# Mutating a nanobody against a DUF424 protein

A tyrosine near the end of the target's chain stood out at this site, because all three binding loops of the starting nanobody met on it. The target was a DUF424 domain-containing protein from Euryarchaeota.

The target sequence: MFLKIHHSPEMGDVVAVCDRELLNTTISHDTMTVTISEAFYGNTPATEAEVRAVLKNAGNANLMGERVVSMAIEMGLCTRAGCVMIGKVPHAQIYQL

The starting nanobody: QVQLVESGGGVVQPGRSLRLSCAASGFTFSSYDMGWYRQAPGKQRELVAYINLDGSDKRYADSVKGRFTISRDNSKNTMYLQMNSLKPEDTAVYYCARLDMFDPPRIYWGQGTQVTVSS

Folding the sequences together gives this model.
Amino acid sequence: MFLKIHHSPEMGDVVAVCDRELLNTTISHDTMTVTISEAFYGNTPATEAEVRAVLKNAGNANLMGERVVSMAIEMGLCTRAGCVMIGKVPHAQIYQL
Amino acid sequence: QVQLVESGGGVVQPGRSLRLSCAASGFTFSSYDMGWYRQAPGKQRELVAYINLDGSDKRYADSVKGRFTISRDNSKNTMYLQMNSLKPEDTAVYYCARLDMFDPPRIYWGQGTQVTVSS
């Protein structure tokens, strides 16, 4: 997986995680095309254990791909029903309450 | 241009109810997660509730859980907050928000509507 932390003045920290194979790919959903960019998801490889540790303490997260989305569901951070499919790729957004 | 217009605020006694509405325009409403924030005097703006793009996932701050209900009607480009059993500590300006968690992550705000809970 790839992991990057964004510091947003309005949201605070946002943890961006994508599955390893998705980085620098383009996926399509209806009329929208999404590029899984290094600018947002970073280019620093992270293990599943490192991702779990960061997500456990994170408030806000943007997750792209089946592996990281399934992990987040298992951790109770989101539900399958709350995920959006972008083509064949699940996407989840998690907000700190 | 993103526009979010809140309505339904007012002054009510403790234990009463209000329903807030947020009329959205200038974007495809059904494509975005939405939230209600509030800001009490001297405090930071806080997320009260959020709802995902199709309404299938709703989450609430502990302070309002069981009393507030977030909803949306994508055919009317409108989000709602039903506020029951209002307490004085719910007194705040309530903001409708569009939540963008992409590059860059950001929030688009409405103008806010005042809710005052007082005897």
């Amino acid at each position: 997986m790839f992991l990057k932390i964004h510091h947003s003045p309005e949201m605070g920290d946002v943890v961006a995680v994508c599955d390893r194979e998705l980085l620098n790919t383009t996926i399509s959903h209806d009329t929208m095309t999404v590029t899984i960019s290094e600018a947002f998801y970073g280019n620093t490889p992270a293990t599943e254990a490192e991702v779990r540790a960061v997500l456990k303490n994170a408030g806000n997260a943007n997750l792209m791909g089946e592996r990281v989305v399934s992990m987040a569901i298992e951790m109770g951070l989101c539900t399958r029903a709350g995920c959006v499919m972008i083509g064949k790729v699940p996407h989840a957004q998690i907000y700190q309450l | 241009q993103v526009q979010l217009v809140e309505s339904g605020g007012g002054v009510v006694q403790p234990g009463r109810s209000l329903r807030l509405s947020c009329a959205a325009s200038g974007f495809t409403f059904s494509s975005y997660d939405m939230g209600w924030y509030r800001q009490a005097p001297g405090k930071q703006r806080e997320l009260v509730a959020y709802i995902n793009l199709d309404g299938s996932d709703k989450r609430y701050a502990d302070s309002v859980k069981g009393r507030f209900t977030i909803s949306r009607d994508n055919s009317k480009n409108t989000m709602y907050l039903q506020m029951n059993s209002l307490k004085p500590e719910d007194t705040a300006v309530y903001y409708c928000a569009r939540l963008d968690m992409f590059d860059p992550p950001r929030i688009y705000w409405g103008q806010g509507t005042q809710v005052t809970v007082s005897s």

Every structure and outcome here was computed, and none was confirmed by experiment. Residues were numbered sequentially along each chain, without an antibody scheme.

That tyrosine, target Y95, lay against binder D33 in CDR1, Y50 in CDR2, and L99 and M101 in CDR3. CDR2 also ran along target A81, G82 and V84, while CDR3 covered target M11, V14 and F40. Each mutant was made from the best design so far, the parent sequence, and its mutations were carried forward only if predicted binding improved.

1. R106->K, in CDR3, was predicted to weaken binding. The arginine had only grazed target E10 and M11. Lysine kept the positive charge, but the mutant could not be placed reliably, and such faint contacts did not explain the loss.

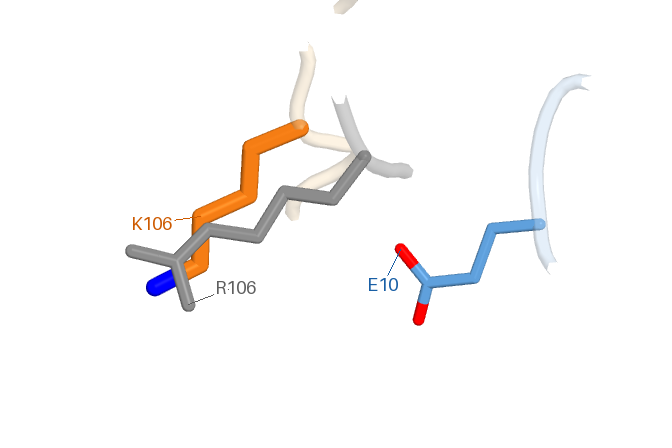
R106->K near target E10, with the old side chain gray, the new one orange and target residues blue. The close-ups each come from a single predicted structure, whose polar contacts are dashed; the discussion ignores those that don't recur across predictions.

2. F102->S, D103->E and P105->G together were predicted to be strongly deleterious. In this stretch of CDR3, P105 had rested on target V14 and F40, D103 had leaned on F40, and F102 had brushed it. The mutant had no dependable pose. Removing two rings may have cost both nonpolar surface and loop stiffness.

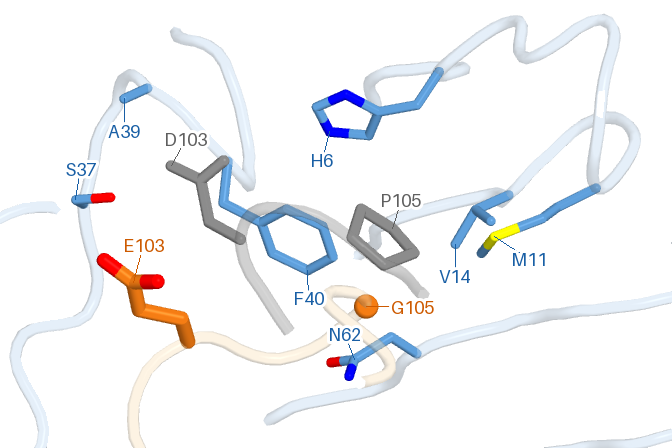
P105->G and D103->E near target H6, V14 and F40.

3. Weaker binding was predicted for L99->T, M101->L and D103->F. Binder M101 had reached among target M11, V14, N60, A61, Q93 and Y95, with binder L99 against Y95 and D103 against F40. The new contacts were uncertain. Branched leucine may have fitted less well than flexible methionine, though any of the three could have been responsible.

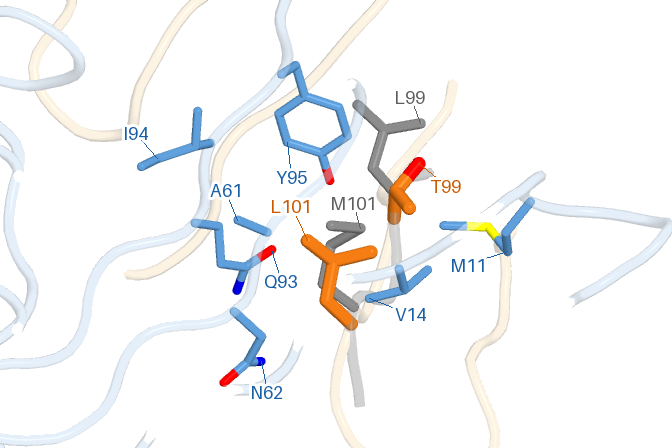
M101->L and L99->T among target M11, V14, Q93 and Y95.

4. S56->R, L99->G and F102->Y were predicted to weaken binding greatly. In CDR2, S56 had hydrogen-bonded to the backbone of target A81, a close approach that a long arginine might not have allowed. Glycine removed a side chain that met target Y95, and tyrosine enlarged a lightly engaged ring. No clear pose emerged to separate these effects.

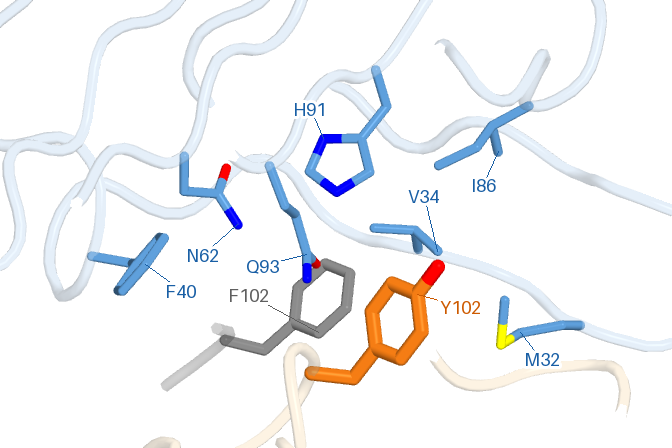
F102->Y laid onto the parent's pose, near target F40, N62, H91 and Q93.

5. The CDR1 mutation S31->D was predicted to be deleterious. The serine had made no steady contact with the target, and the mutant's placement was unresolved, so the contacts gave no reason why a negative charge should have hurt here.

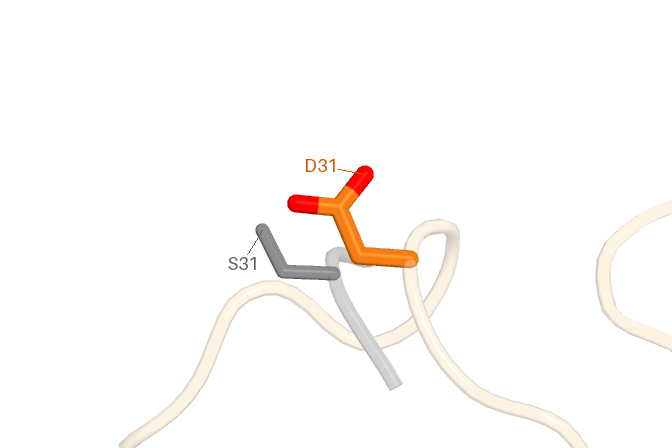
S31->D, with no target residue close enough to draw.

6. M34->T, also in CDR1, was predicted to weaken binding. The methionine had no lasting target contact, and the mutant gave no trustworthy complex. This position usually points into a nanobody's core, so a short, polar threonine may have supported the loop less well.

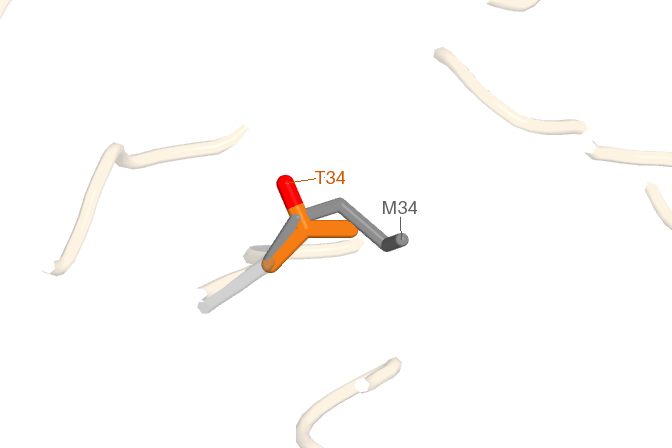
M34->T laid onto the parent's pose, with no target residue in range.

7. For N52->Y, L99->K and M101->F, the prediction was much weaker binding. N52, in CDR2, had only skimmed target A81 and G82, whereas L99 and M101 had both pressed against target Y95. The new arrangement was unclear, but a charge beside that ring, or a rigid phenylalanine in the methionine's niche, could have spoiled the fit.

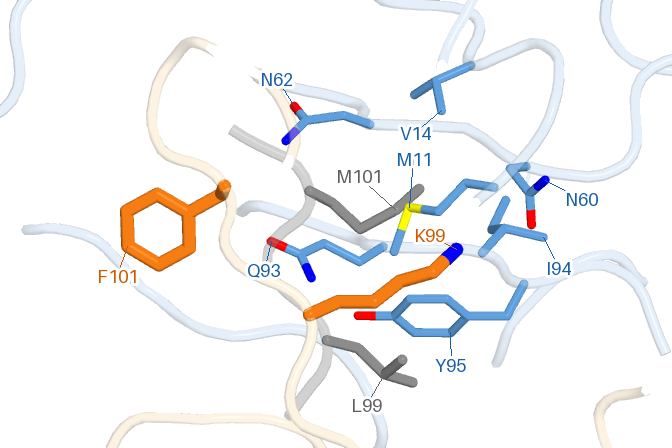
M101->F and L99->K laid onto the parent's pose, near target M11, V14 and Y95.

8. Y50->F was predicted to be strongly deleterious. This CDR2 tyrosine had lain against target Y95 and L97, and removing just its hydroxyl left no reliable pose. That suggested a role for the hydroxyl, although no hydrogen bond to the target accounted for it.

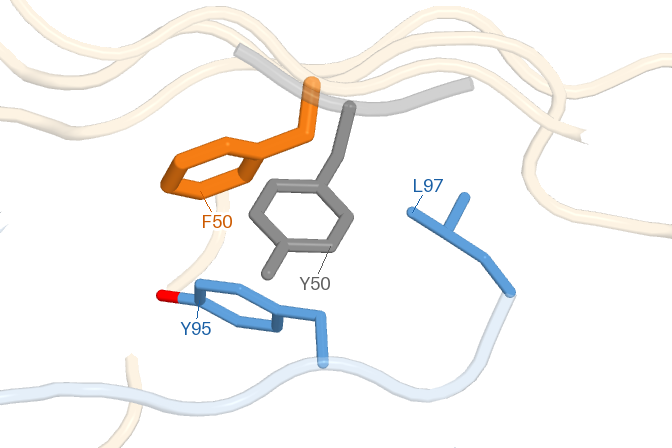
Y50->F beside target Y95 and L97.

9. D57->E, K58->T and F102->S were predicted to weaken binding sharply. In CDR2, D57 had sat against target G82 and K58 had no regular partner, while F102 in CDR3 had lightly touched target F40, N62, H91 and Q93. The mutant's contacts were unresolved. F102->S had now appeared in two large losses, but never alone.

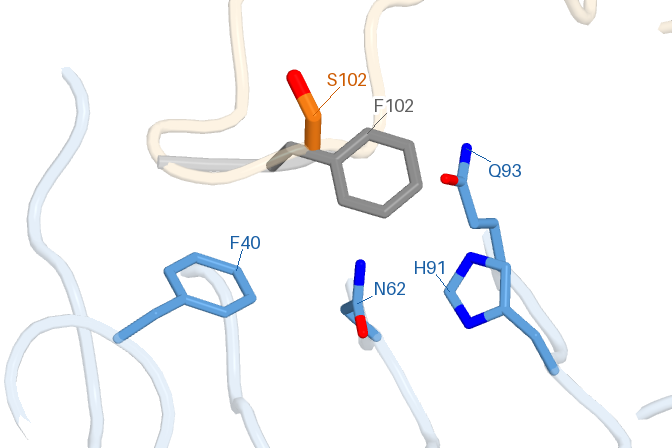
F102->S laid onto the parent's pose, near target F40, N62, H91 and Q93.

10. With R106->Y, binding was predicted to weaken greatly. A neutral ring replaced the positive side chain near target E10 and M11, and the pose became uncertain. Lost attraction to E10 may have contributed, but charge could not be the whole story, since lysine had also fared worse than arginine.

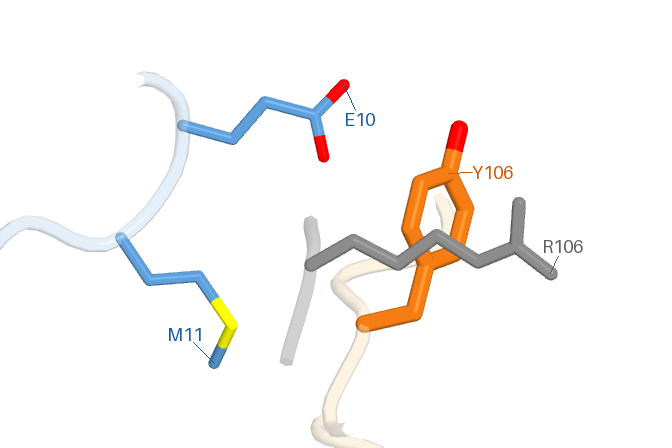
R106->Y beside target E10 and M11.

11. Y50->L was predicted to be deleterious. Leucine offered target Y95 and L97 neither ring nor hydroxyl, and its contacts could not be established. Yet the loss was milder than with phenylalanine, so the preference seemed to be for tyrosine itself, and not simply for an aromatic ring.

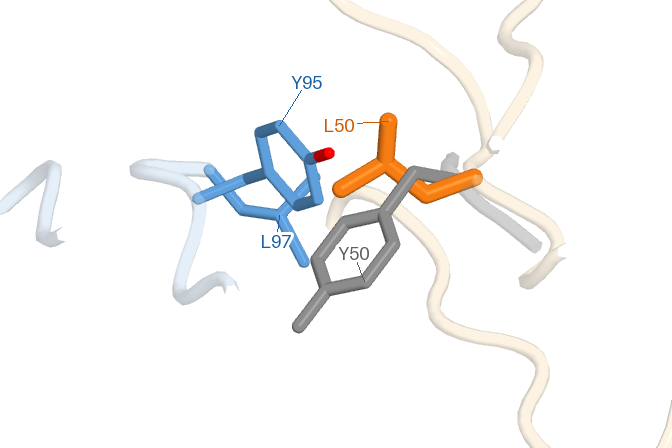
Y50->L beside target Y95 and L97.

12. Much weaker binding was predicted for P105->M. The proline had nestled against target V14 and F40, and the mutant found no convincing position. Since methionine is also nonpolar, proline's compact shape or its restraint of the CDR3 backbone probably mattered.

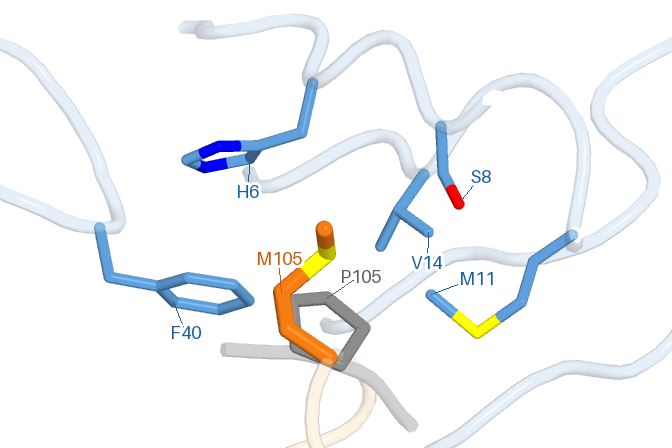
P105->M near target H6, V14 and F40.

13. L53->Y, D100->T and I107->Y were predicted to weaken binding. Binder L53 had met target V84, and D100 had grazed target M11. Binder I107 had rested on M11 while its backbone hydrogen-bonded to target E10. The tyrosines may have been too bulky for these aliphatic contacts, though there was no firm pose to check.

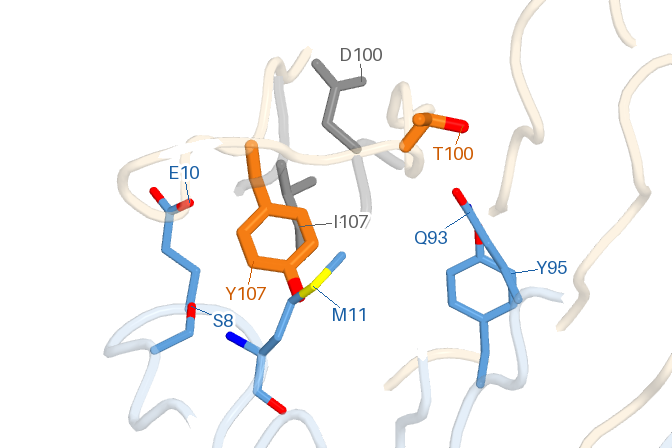
I107->Y and D100->T laid onto the parent's pose, near target E10 and M11.

14. The combination of Y50->D, L53->I and R106->Y was predicted to be strongly deleterious. Aspartate put a charge where a ring had met target Y95 and L97, and isoleucine reshaped the partner of target V84. The complex was poorly defined. R106->Y had already produced a large loss alone and may have been enough.

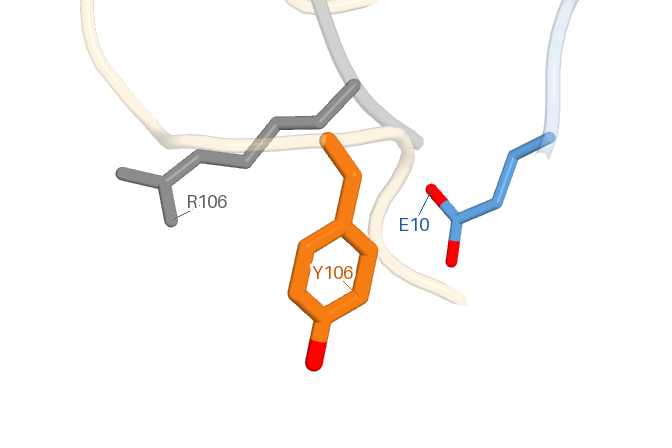
R106->Y laid onto the parent's pose, near target E10.

15. D100->L was predicted to weaken binding severely. This CDR3 aspartate had scarcely reached target M11, too little to explain the result, and the leucine could not be located with confidence. Perhaps the aspartate helped to shape the loop next to M101.

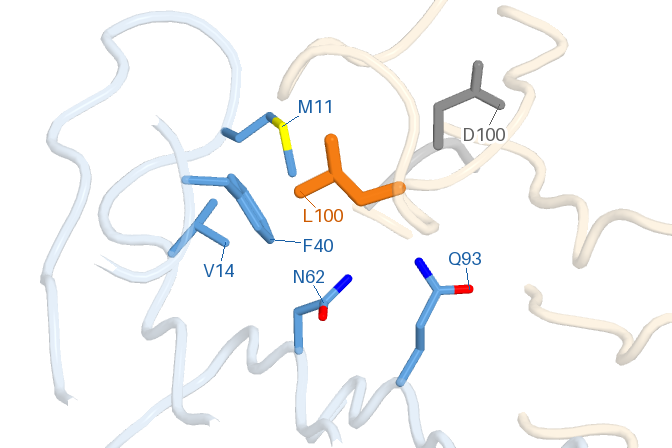
D100->L near target M11, V14 and F40.

16. D54->L, K58->I and R106->K were predicted to strengthen binding greatly. In CDR2, D54 had lacked a steady contact, whereas L54 settled against target V84, a natural pairing of nonpolar side chains. Binder position 58 still had no stable partner, and K106 grazed target E10 and M11 as arginine had. Elsewhere, binder N52 gained a hydrogen bond to the backbone of target G82, and binder P105 reached target H6. The leucine offered the most plausible explanation, especially as R106->K alone had been unfavorable, but no mutant isolated it. All three mutations entered the parent sequence.

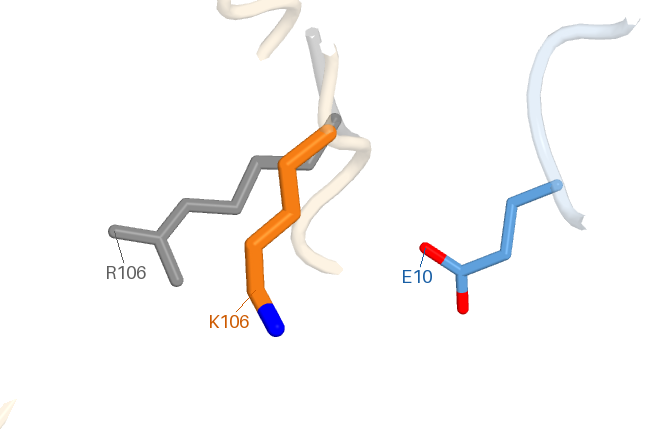
R106->K near target E10.

17. Y50->F, L99->I and D103->T were predicted to be strongly deleterious to the new parent sequence. Binder Y50 had contacted target Y95 and L97, L99 had met target M11 and Y95, and D103 had leaned on target F40. No credible pose remained. These modest changes touched several contacts at once, and Y50->F had already been costly alone.

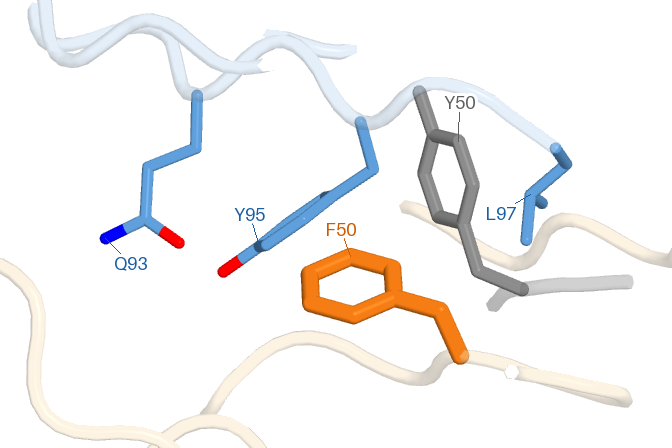
Y50->F near target Q93, Y95 and L97.

18. D33->N, in CDR1, was predicted to be beneficial. In the parent sequence, the aspartate had rested on target Y95 and hydrogen-bonded to it; the asparagine bonded to target Q93 instead. Binder M101 gained packing against target N62, while binder Y50 lost its packing against target L97. A neutral amide, able both to donate and to accept hydrogen bonds, may have suited this uncharged patch better than a carboxylate. The mutation was kept.

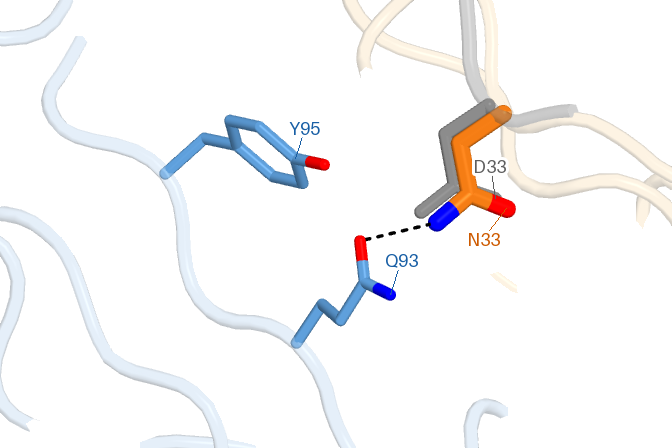
D33->N beside target Q93 and Y95.

The best design therefore carried D33->N, D54->L, K58->I and R106->K. It was predicted to bind far better than the starting nanobody, with moderate confidence in the modelled interface.

The final sequence: QVQLVESGGGVVQPGRSLRLSCAASGFTFSSYNMGWYRQAPGKQRELVAYINLLGSDIRYADSVKGRFTISRDNSKNTMYLQMNSLKPEDTAVYYCARLDMFDPPKIYWGQGTQVTVSS

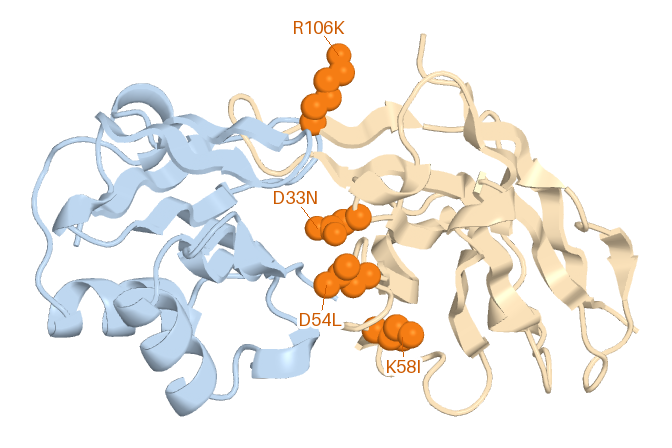
The final complex, with the target pale blue, the binder pale orange and the side chains that differ from the start as orange spheres.

So what did this target want from a binder? In CDR3, the predictions favored a flexible methionine at 101, reaching among target M11, V14, Q93 and Y95 with its backbone bonded to target N62. Around it, they favored leucine at 99 against target Y95, proline at 105 against target V14 and F40, and isoleucine at 107 against target M11, although only the proline was tested alone.

In the other loops, they favored a neutral amide at 33 facing target Q93 and tyrosine at 50 against target Y95. The best design also covered target V84 with leucines at 53 and 54, and used small polar side chains at 52 and 56 to bond to the target backbone at G82 and A81.

The predictions argued against replacing binder Y50 or P105, against leucine at 100 or tyrosine at 106, and against changing several CDR3 contacts at once. Even binder S31 and M34, with no steady hold on the target, were better left alone than given the replacements tried.